The target is a DUF1311 domain-containing protein from Acinetobacter, possibly represented here by a single domain. Its binding site is a largely helical surface combining nonpolar and charged side chains, and the binder is a 63-residue miniprotein.

Target sequence: MKLKAIFTTLLALTAMNTWALDLDNLTLDDCKDNADILGYMMTIKSQCNLDEESANSEIAEAIFQMSKQCIAQYGETTMGNATRVGIFSTKSELEETGRNATCLRALTDYPELFD

Starting binder: NDDDEEDEEEAVEKLYELAKEFMDDDVPSEVKRELLAEILDIIFENDVDGSVVFRVLLIVARN

Computed backbone of the complex, before any changes:
């Protein structure tokens, strides 16, 4: 799973390193990883008691910008199917390890998404 | 056949209604979490076209 790699790319989009990224030439794998993290992030936010008004709007905007290019290259249906994979894999983690463990891991692994 | 199409159309309408509620500036965060959970349940339980899934969740992520 490449969630940590795509997460680093998303952070770069929110920071001063946007020149290192070529959004016009995203690979299908980059786009599927972006869509996957969208599904993961939404499922975690739905199940975990996170702080109100968390300051993750920069990551959401980065996901949106990458998504616009990904739709142009690969189509919305392909991106939505990848997002569904992210939703389902997160729901499987919830079933296997329970909500508390899943929420703690999310906060531990991805503090920039969820704090 | 027609039942499957009506079920998908009904799910799509509900998803956009929930997304519209999510965009309201006055919605408390606990209500937003409940709305998101319902959106994801509909997506999980129905064979909604991937394009609708992606559009709806991008709206939610930006709000």
């Amino acid at each position: 799973m490449k969630l940590k790699a795509i997460f680093t790319t998303l952070l770069a989009l929110t920071a001063m390193n946007t020149w290192a990224l070529d959004l016009d030439n995203l690979t299908l794998d980059d786009c599927k990883d972006n869509a996957d993290i969208l599904g993961y992030m939404m499922t975690i936010k739905s199940q975990c008691n996170l702080d109100e008004e968390s300051a993750n709007s920069e990551i959401a905007e980065a996901i949106f910008q990458m998504s616009k290019q990904c739709i142009a290259q690969y189509g919305e249906t392909t991106m939505g199917n990848a997002t569904r994979v992210g939703i389902f894999s997160t729901k499987s983690e919830l079933e296997e390890t329970g909500r508390n463990a899943t929420c703690l891991r999310a906060l531990t692994d991805y503090p920039e998404l969820f704090d | 056949n027609d039942d499957d199409e009506e079920d998908e159309e009904e799910a799509v309408e509900k998803l956009y209604e929930l997304a519209k509620e999510f965009m309201d500036d006055d919605v408390p965060s606990e209500v937003k979490r409940e709305l998101l959970a319902e959106i994801l349940d509909i997506i999980f339980e129905n064979d909604v076209d991937g394009s609708v899934v992606f559009r709806v969740l991008l709206i939610v992520a930006r709000n």

All structures are predicted, and every effect reported is calculated from the modelled interface rather than measured.

At the start, binder helix 2 lays L36, L40 and F44 along a stretch of the target running from M42 and S46 to I87, F88 and K91. Binder helix 3 sets F54, L57 and L58 around target L38, and forms salt bridges from R55 to target E76 and from R62 to target E61. Each design is made from, and compared with, the best so far, called the incumbent. Swaps always refer to the binder.

Design 1, with S51→E, R55→F and L57→Y in helix 3, is predicted to bind far worse. The model cannot place it reliably, so its contacts are unknown. Removing the R55 salt bridge while adding an acid beside target E76 may be costly, as may a bulky tyrosine where leucine met target L38 and M42.

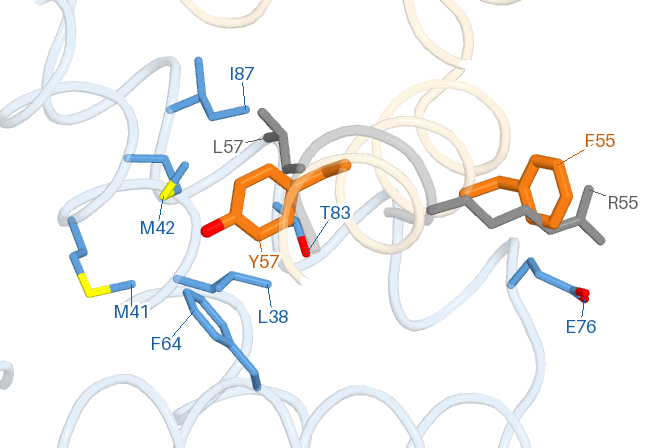
L57→Y and R55→F near target L38, M42 and E76, with old side chains in gray, new ones in orange and target residues in blue. Here and below, any dashes link polar atoms that lie close in one sampled model; the text counts only contacts that most of the models share.

Design 2 combines L36→I and S51→N and ranks worse. The isoleucine keeps target M42 and S46 but loses K45, while N51 touches target E76 as serine did. Branching nearer the backbone may suit position 36 less well, although neither swap is tested alone.

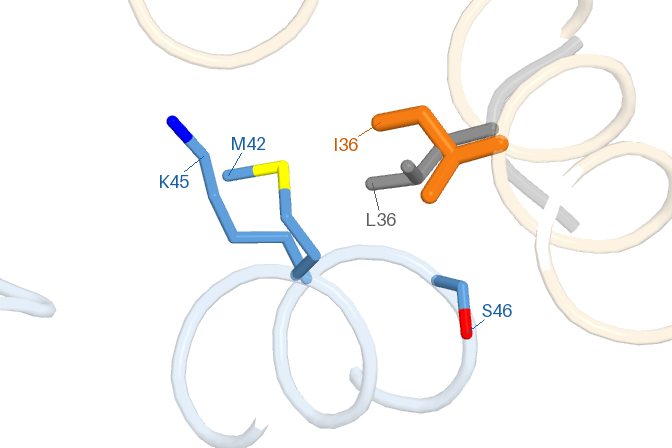
L36→I with target M42, K45 and S46.

With N46→F and R55→E, design 3 is less likely to bind, by the model. Loop residue F46 gains a backbone hydrogen bond to target R84, but E55 has no lasting contact with the target. The likelier cause is the charge reversal, which trades a salt bridge to target E76 for possible repulsion.

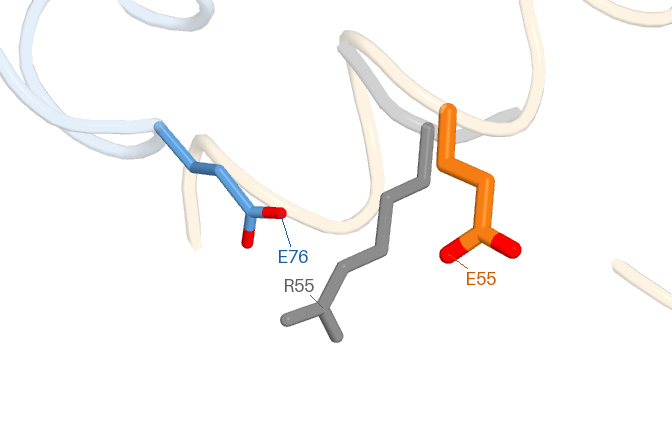
R55→E with target E76.

Design 4 carries R33→Y, F54→V and L58→Q and is disfavored by the calculation. Y33 loses the hydrogen bond to target N49 and only grazes the surface. V54 no longer reaches target A35, L38 or S67, and Q58 gives up target L38 while hydrogen bonding to S67. Binder L57 also loses target L38 and M42, suggesting that the nonpolar center of the interface loosens.

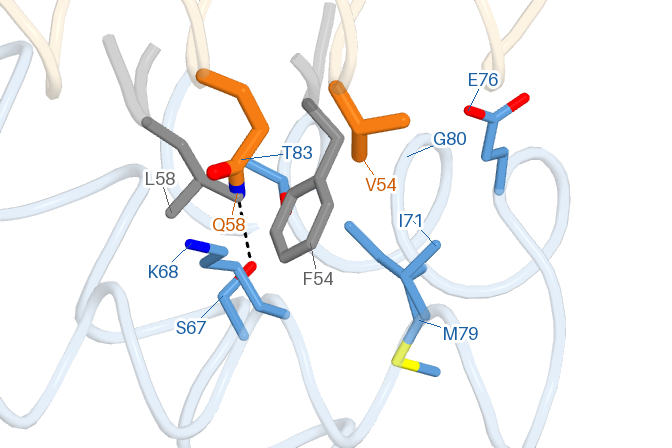
F54→V and L58→Q with target S67, I71, M79 and G80.

For R33→W and L58→W in design 5, predicted binding is sharply reduced. No dependable complex emerges. Tryptophan may be too large where L58 lay against target L38 and S67, or a poor substitute for arginine beside polar target S46 and N49.

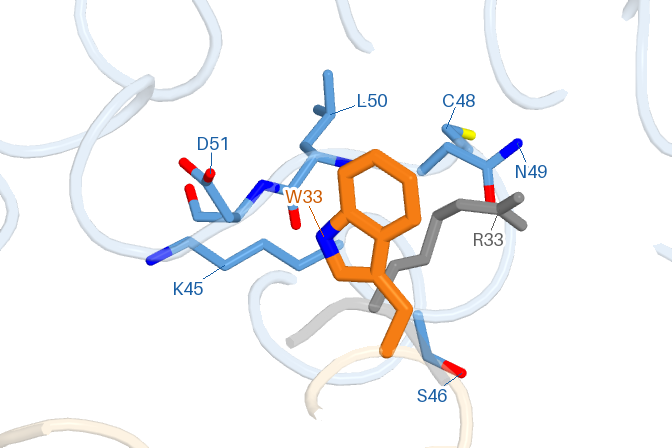
R33→W with target K45, S46 and N49.

Design 6, with S29→N, F44→Y and R62→Y, ranks worse. N29 remains peripheral, and Y44 keeps target F88 and K91. Y62 exchanges target E61 and F64 for a hydrogen bond to K68, while binder L57 and L58 both lose target L38. That shift of helix 3 may explain the decline.

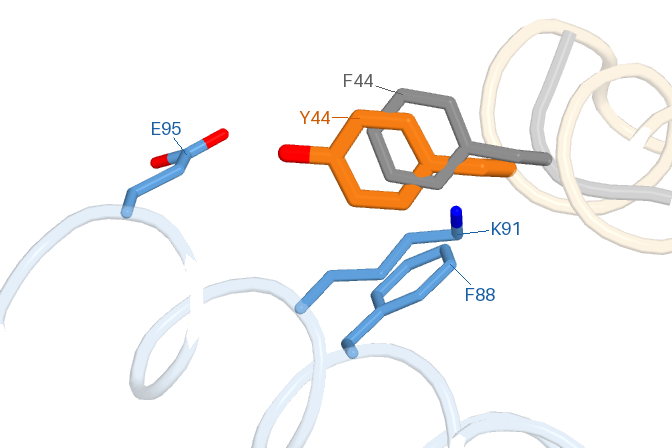
F44→Y with target F88, K91 and E95.

Design 7 pairs F44→E with F54→H, and predicted binding is essentially unchanged. E44 loses target F88 but forms a salt bridge with K91. H54 loses target A35, L38 and S67 but hydrogen bonds to T83. The polar gains may offset the lost packing, and the starting binder remains the incumbent.

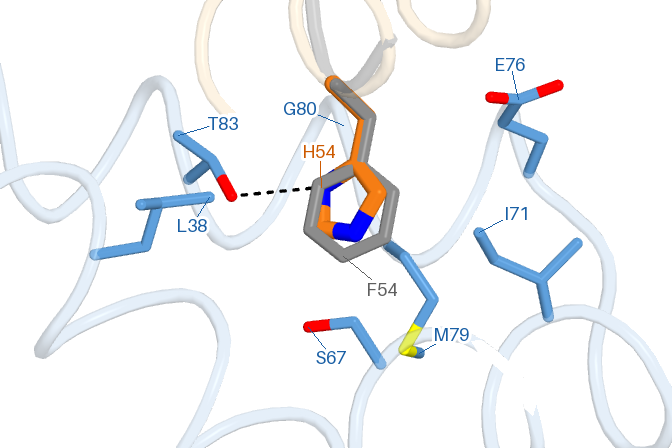
F54→H with target L38, I71, M79 and T83.

Design 8 introduces A37→E and G50→P and is predicted to bind better. E37 only brushes target S46 and Q47. Near the start of helix 3, where proline is readily accommodated, P50 rests on target T77, G80 and N81, which glycine scarcely reached. Binder V53 gains target R84, although R33 loses its hydrogen bond to target N49. Closer packing is a plausible cause, and both swaps are carried forward.

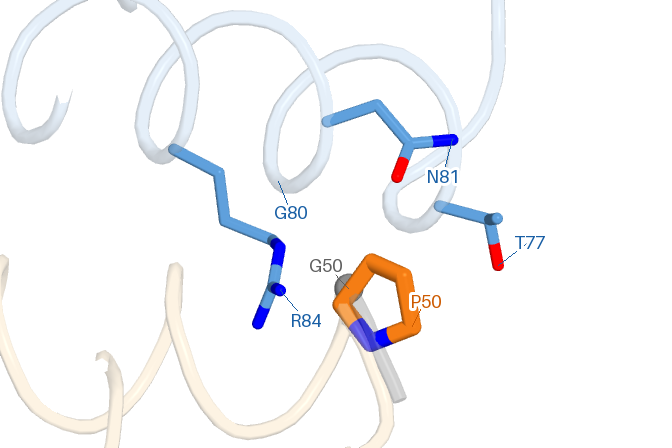
G50→P with target T77, G80, N81 and R84.

Design 9, with D47→G and S51→A, ranks level with the incumbent. Loop position 47 makes no persistent contact either way, and A51 still touches target E76. The serine hydroxyl appears dispensable.

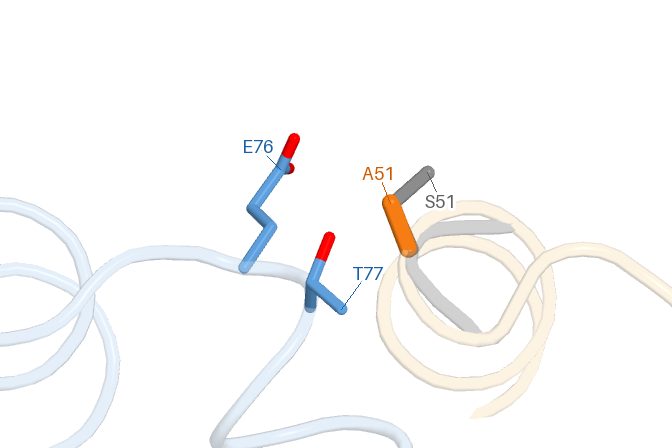
S51→A with target E76 and T77.

P50→G and V53→I leave design 10 about as likely to bind, by the model. The proline packing disappears, while the larger I53 adds target T83 to its contact with R84. Either these changes compensate, or proline matters less than its contacts suggest.

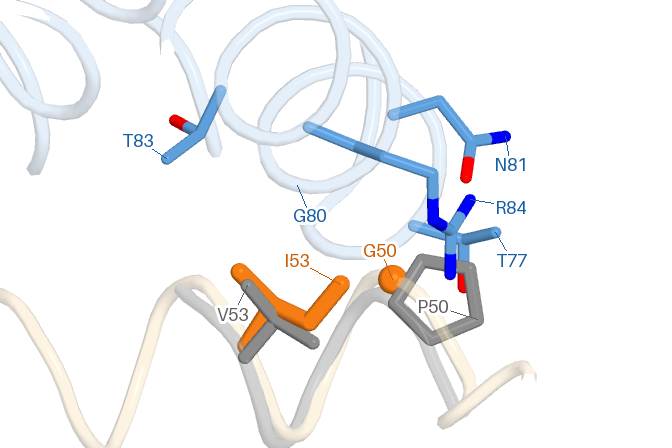
P50→G and V53→I with target T77, G80, N81, T83 and R84.

Design 11 combines F44→E with P50→G and also ranks about the same. E44 again trades target F88 for a salt bridge to K91, and binder V53 loses target R84. Proline is thus not essential, though a benefit from glutamate could mask its loss. Design 8 remains the incumbent.

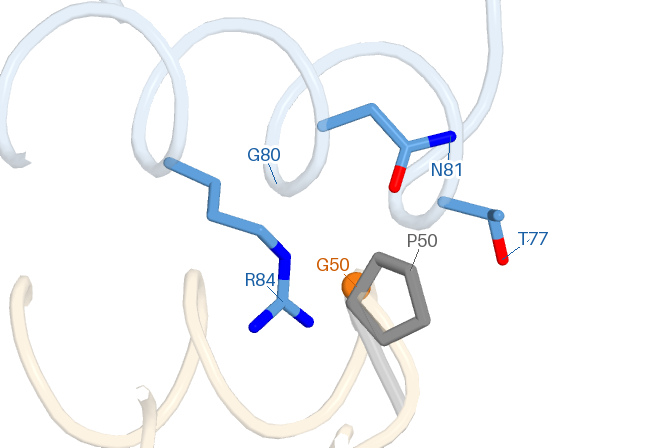
P50→G with target T77, G80, N81 and R84.

In design 12, L36→Y and I43→F are strongly disfavored by the calculation. Y36 gains a hydrogen bond to target T43 but loses K45. F43 lacks the backbone hydrogen bond that I43 made to target R84, and binder V53 loses R84 too. The added aromatic bulk may disturb how helix 2 sits.

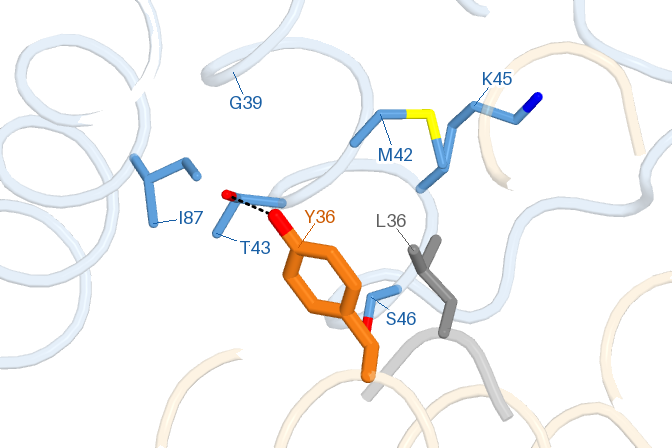
L36→Y with target M42, T43, K45 and S46.

Design 13, carrying R33→P and L58→K, is predicted to bind much worse. Its placement is too uncertain to assign contacts. Proline could distort helix 2 and cannot replace arginine's hydrogen bond to the target S46 backbone, while lysine brings charge to where leucine met target L38, F64 and S67.

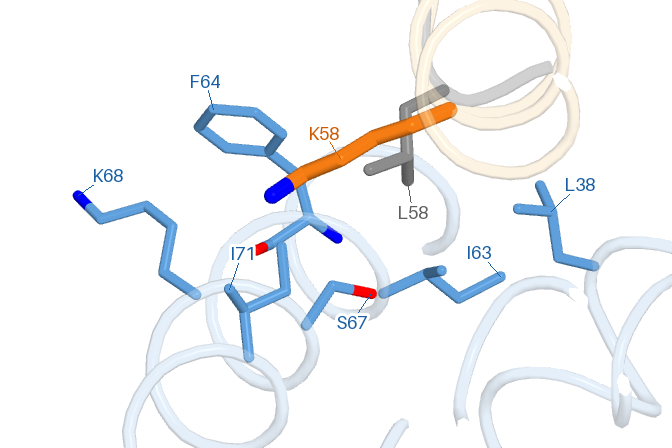
L58→K, laid onto the earlier design's pose, with target L38, F64 and S67.

With V53→I, A61→L and R62→M, predicted binding is improved in design 14. Where A61 touched only target M42, leucine also reaches L38, A60, I63 and F64. I53 adds target T83, and M62 keeps target F64 without the salt bridge to E61. Filling the nonpolar space around position 61 is the most plausible gain, though it is not isolated. All three swaps enter the incumbent.

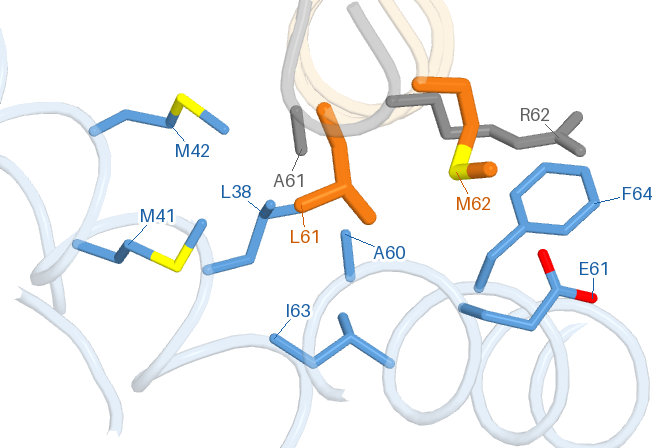
A61→L and R62→M with target L38, M42, A60, E61, I63 and F64.

Design 15, with S29→P, E37→D and M62→F, ranks worse. P29 stays clear of the target, D37 hydrogen bonds to target S46, and F62 retains target F64. However, binder L61 loses target F64 and binder L40 loses target T43. The new ring may crowd its neighbor, and aspartate is a poorer helix former than glutamate.

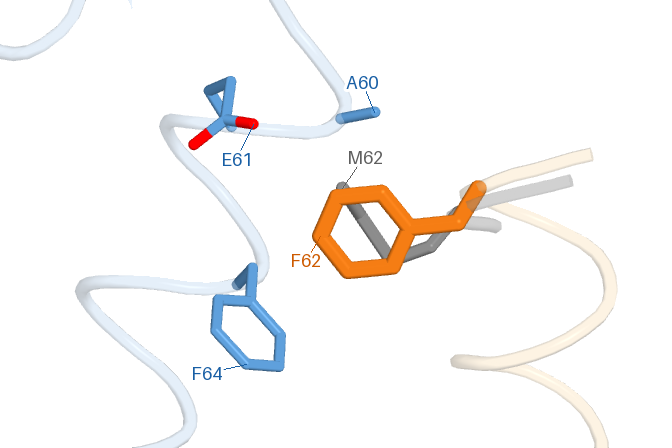
M62→F with target A60, E61 and F64.

L40→A and D47→N make design 16 less likely to bind, by the model. Position 47 stays marginal, but A40 keeps only target M42, losing T43 and I87. Binder V60 and L61 also lose target M42, suggesting that leucine at 40 helps seat both helices.

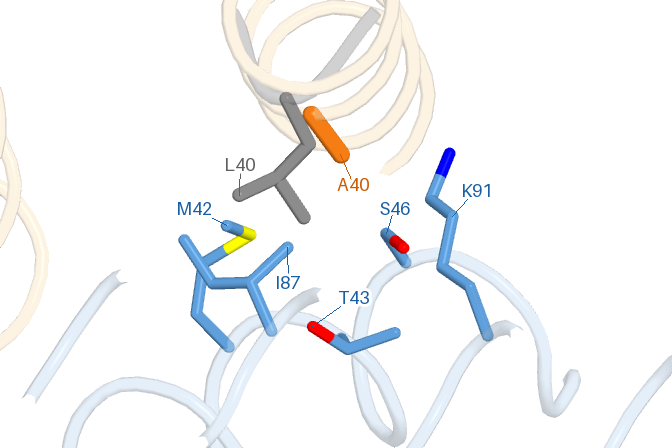
L40→A with target M42, T43 and I87.

Design 17 combines F22→Y and F44→E and is favored by the calculation. Y22, in helix 1, just reaches target K45. E44 forms its salt bridge to target K91 and here also retains F88, although binder I53 loses target R84. Charge pairing with packing preserved may explain the gain, but glutamate accompanied no net change in designs 7 and 11, so context or Y22 may matter. Both swaps are kept.

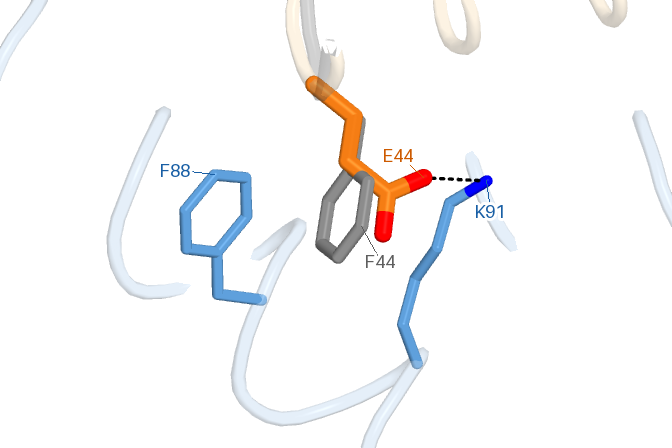
F44→E with target F88 and K91.

Design 18, with E37→H and F54→W, ranks far worse. H37 is as peripheral as glutamate was. W54 hydrogen bonds to target T83 and the M79 backbone but loses L38. Binder L58 also loses target L38, and binder R55 loses packing against target E76, suggesting that the larger ring displaces helix 3.

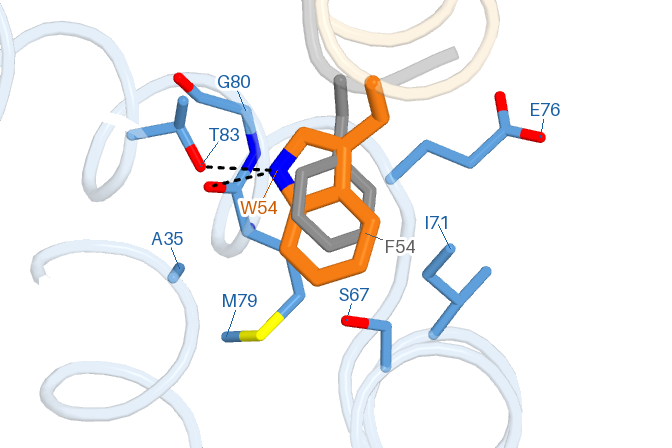
F54→W with target A35, S67, I71, M79 and T83.

The best overall is design 17, which carries F22→Y, A37→E, F44→E, G50→P, V53→I, A61→L and R62→M. It is predicted to bind far better than the starting binder, with a confidently modelled interface.

Final binder: NDDDEEDEEEAVEKLYELAKEYMDDDVPSEVKRELLEEILDIIEENDVDPSVIFRVLLIVLMN

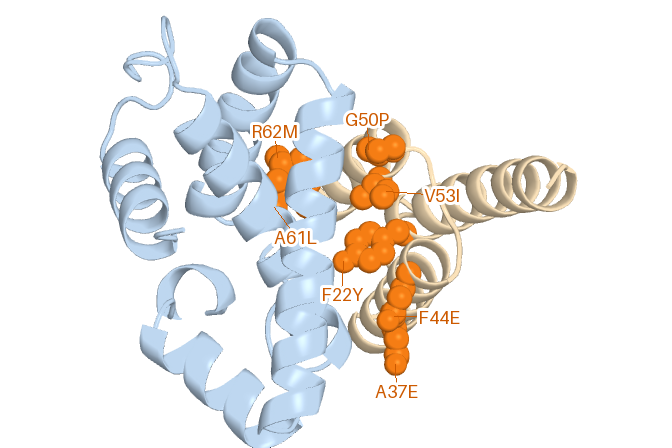
The final complex, with the target in pale blue, the binder in pale orange and side chains that differ from the start as orange spheres.

For this target, the predictions favor medium-sized nonpolar side chains around target L38, M42 and F64, supplied by binder leucines 36, 40, 57, 58 and 61, with V60 and M62 alongside. They favor phenylalanine at binder 54, between target L38, I71 and M79, with histidine tolerated in one combination. At the edges, they favor complementary charges, with binder R55 against target E76 and binder D41 and E44 against target K91. The best design also keeps binder R33 beside target S46 and a backbone hydrogen bond from binder V48 to target R84. Small residues suit binder 50 and 51.

The predictions disfavor designs with aromatics at binder 36, 57, 58 or 62, valine or tryptophan at 54, alanine at 40, a polar residue at 58, or no positive charge at 55. These preferences are inferred from combined swaps, and positions 33 and 58 in particular always change together. In several disfavored designs, a new hydrogen bond accompanies lost nonpolar packing, a trade the predictions generally do not reward.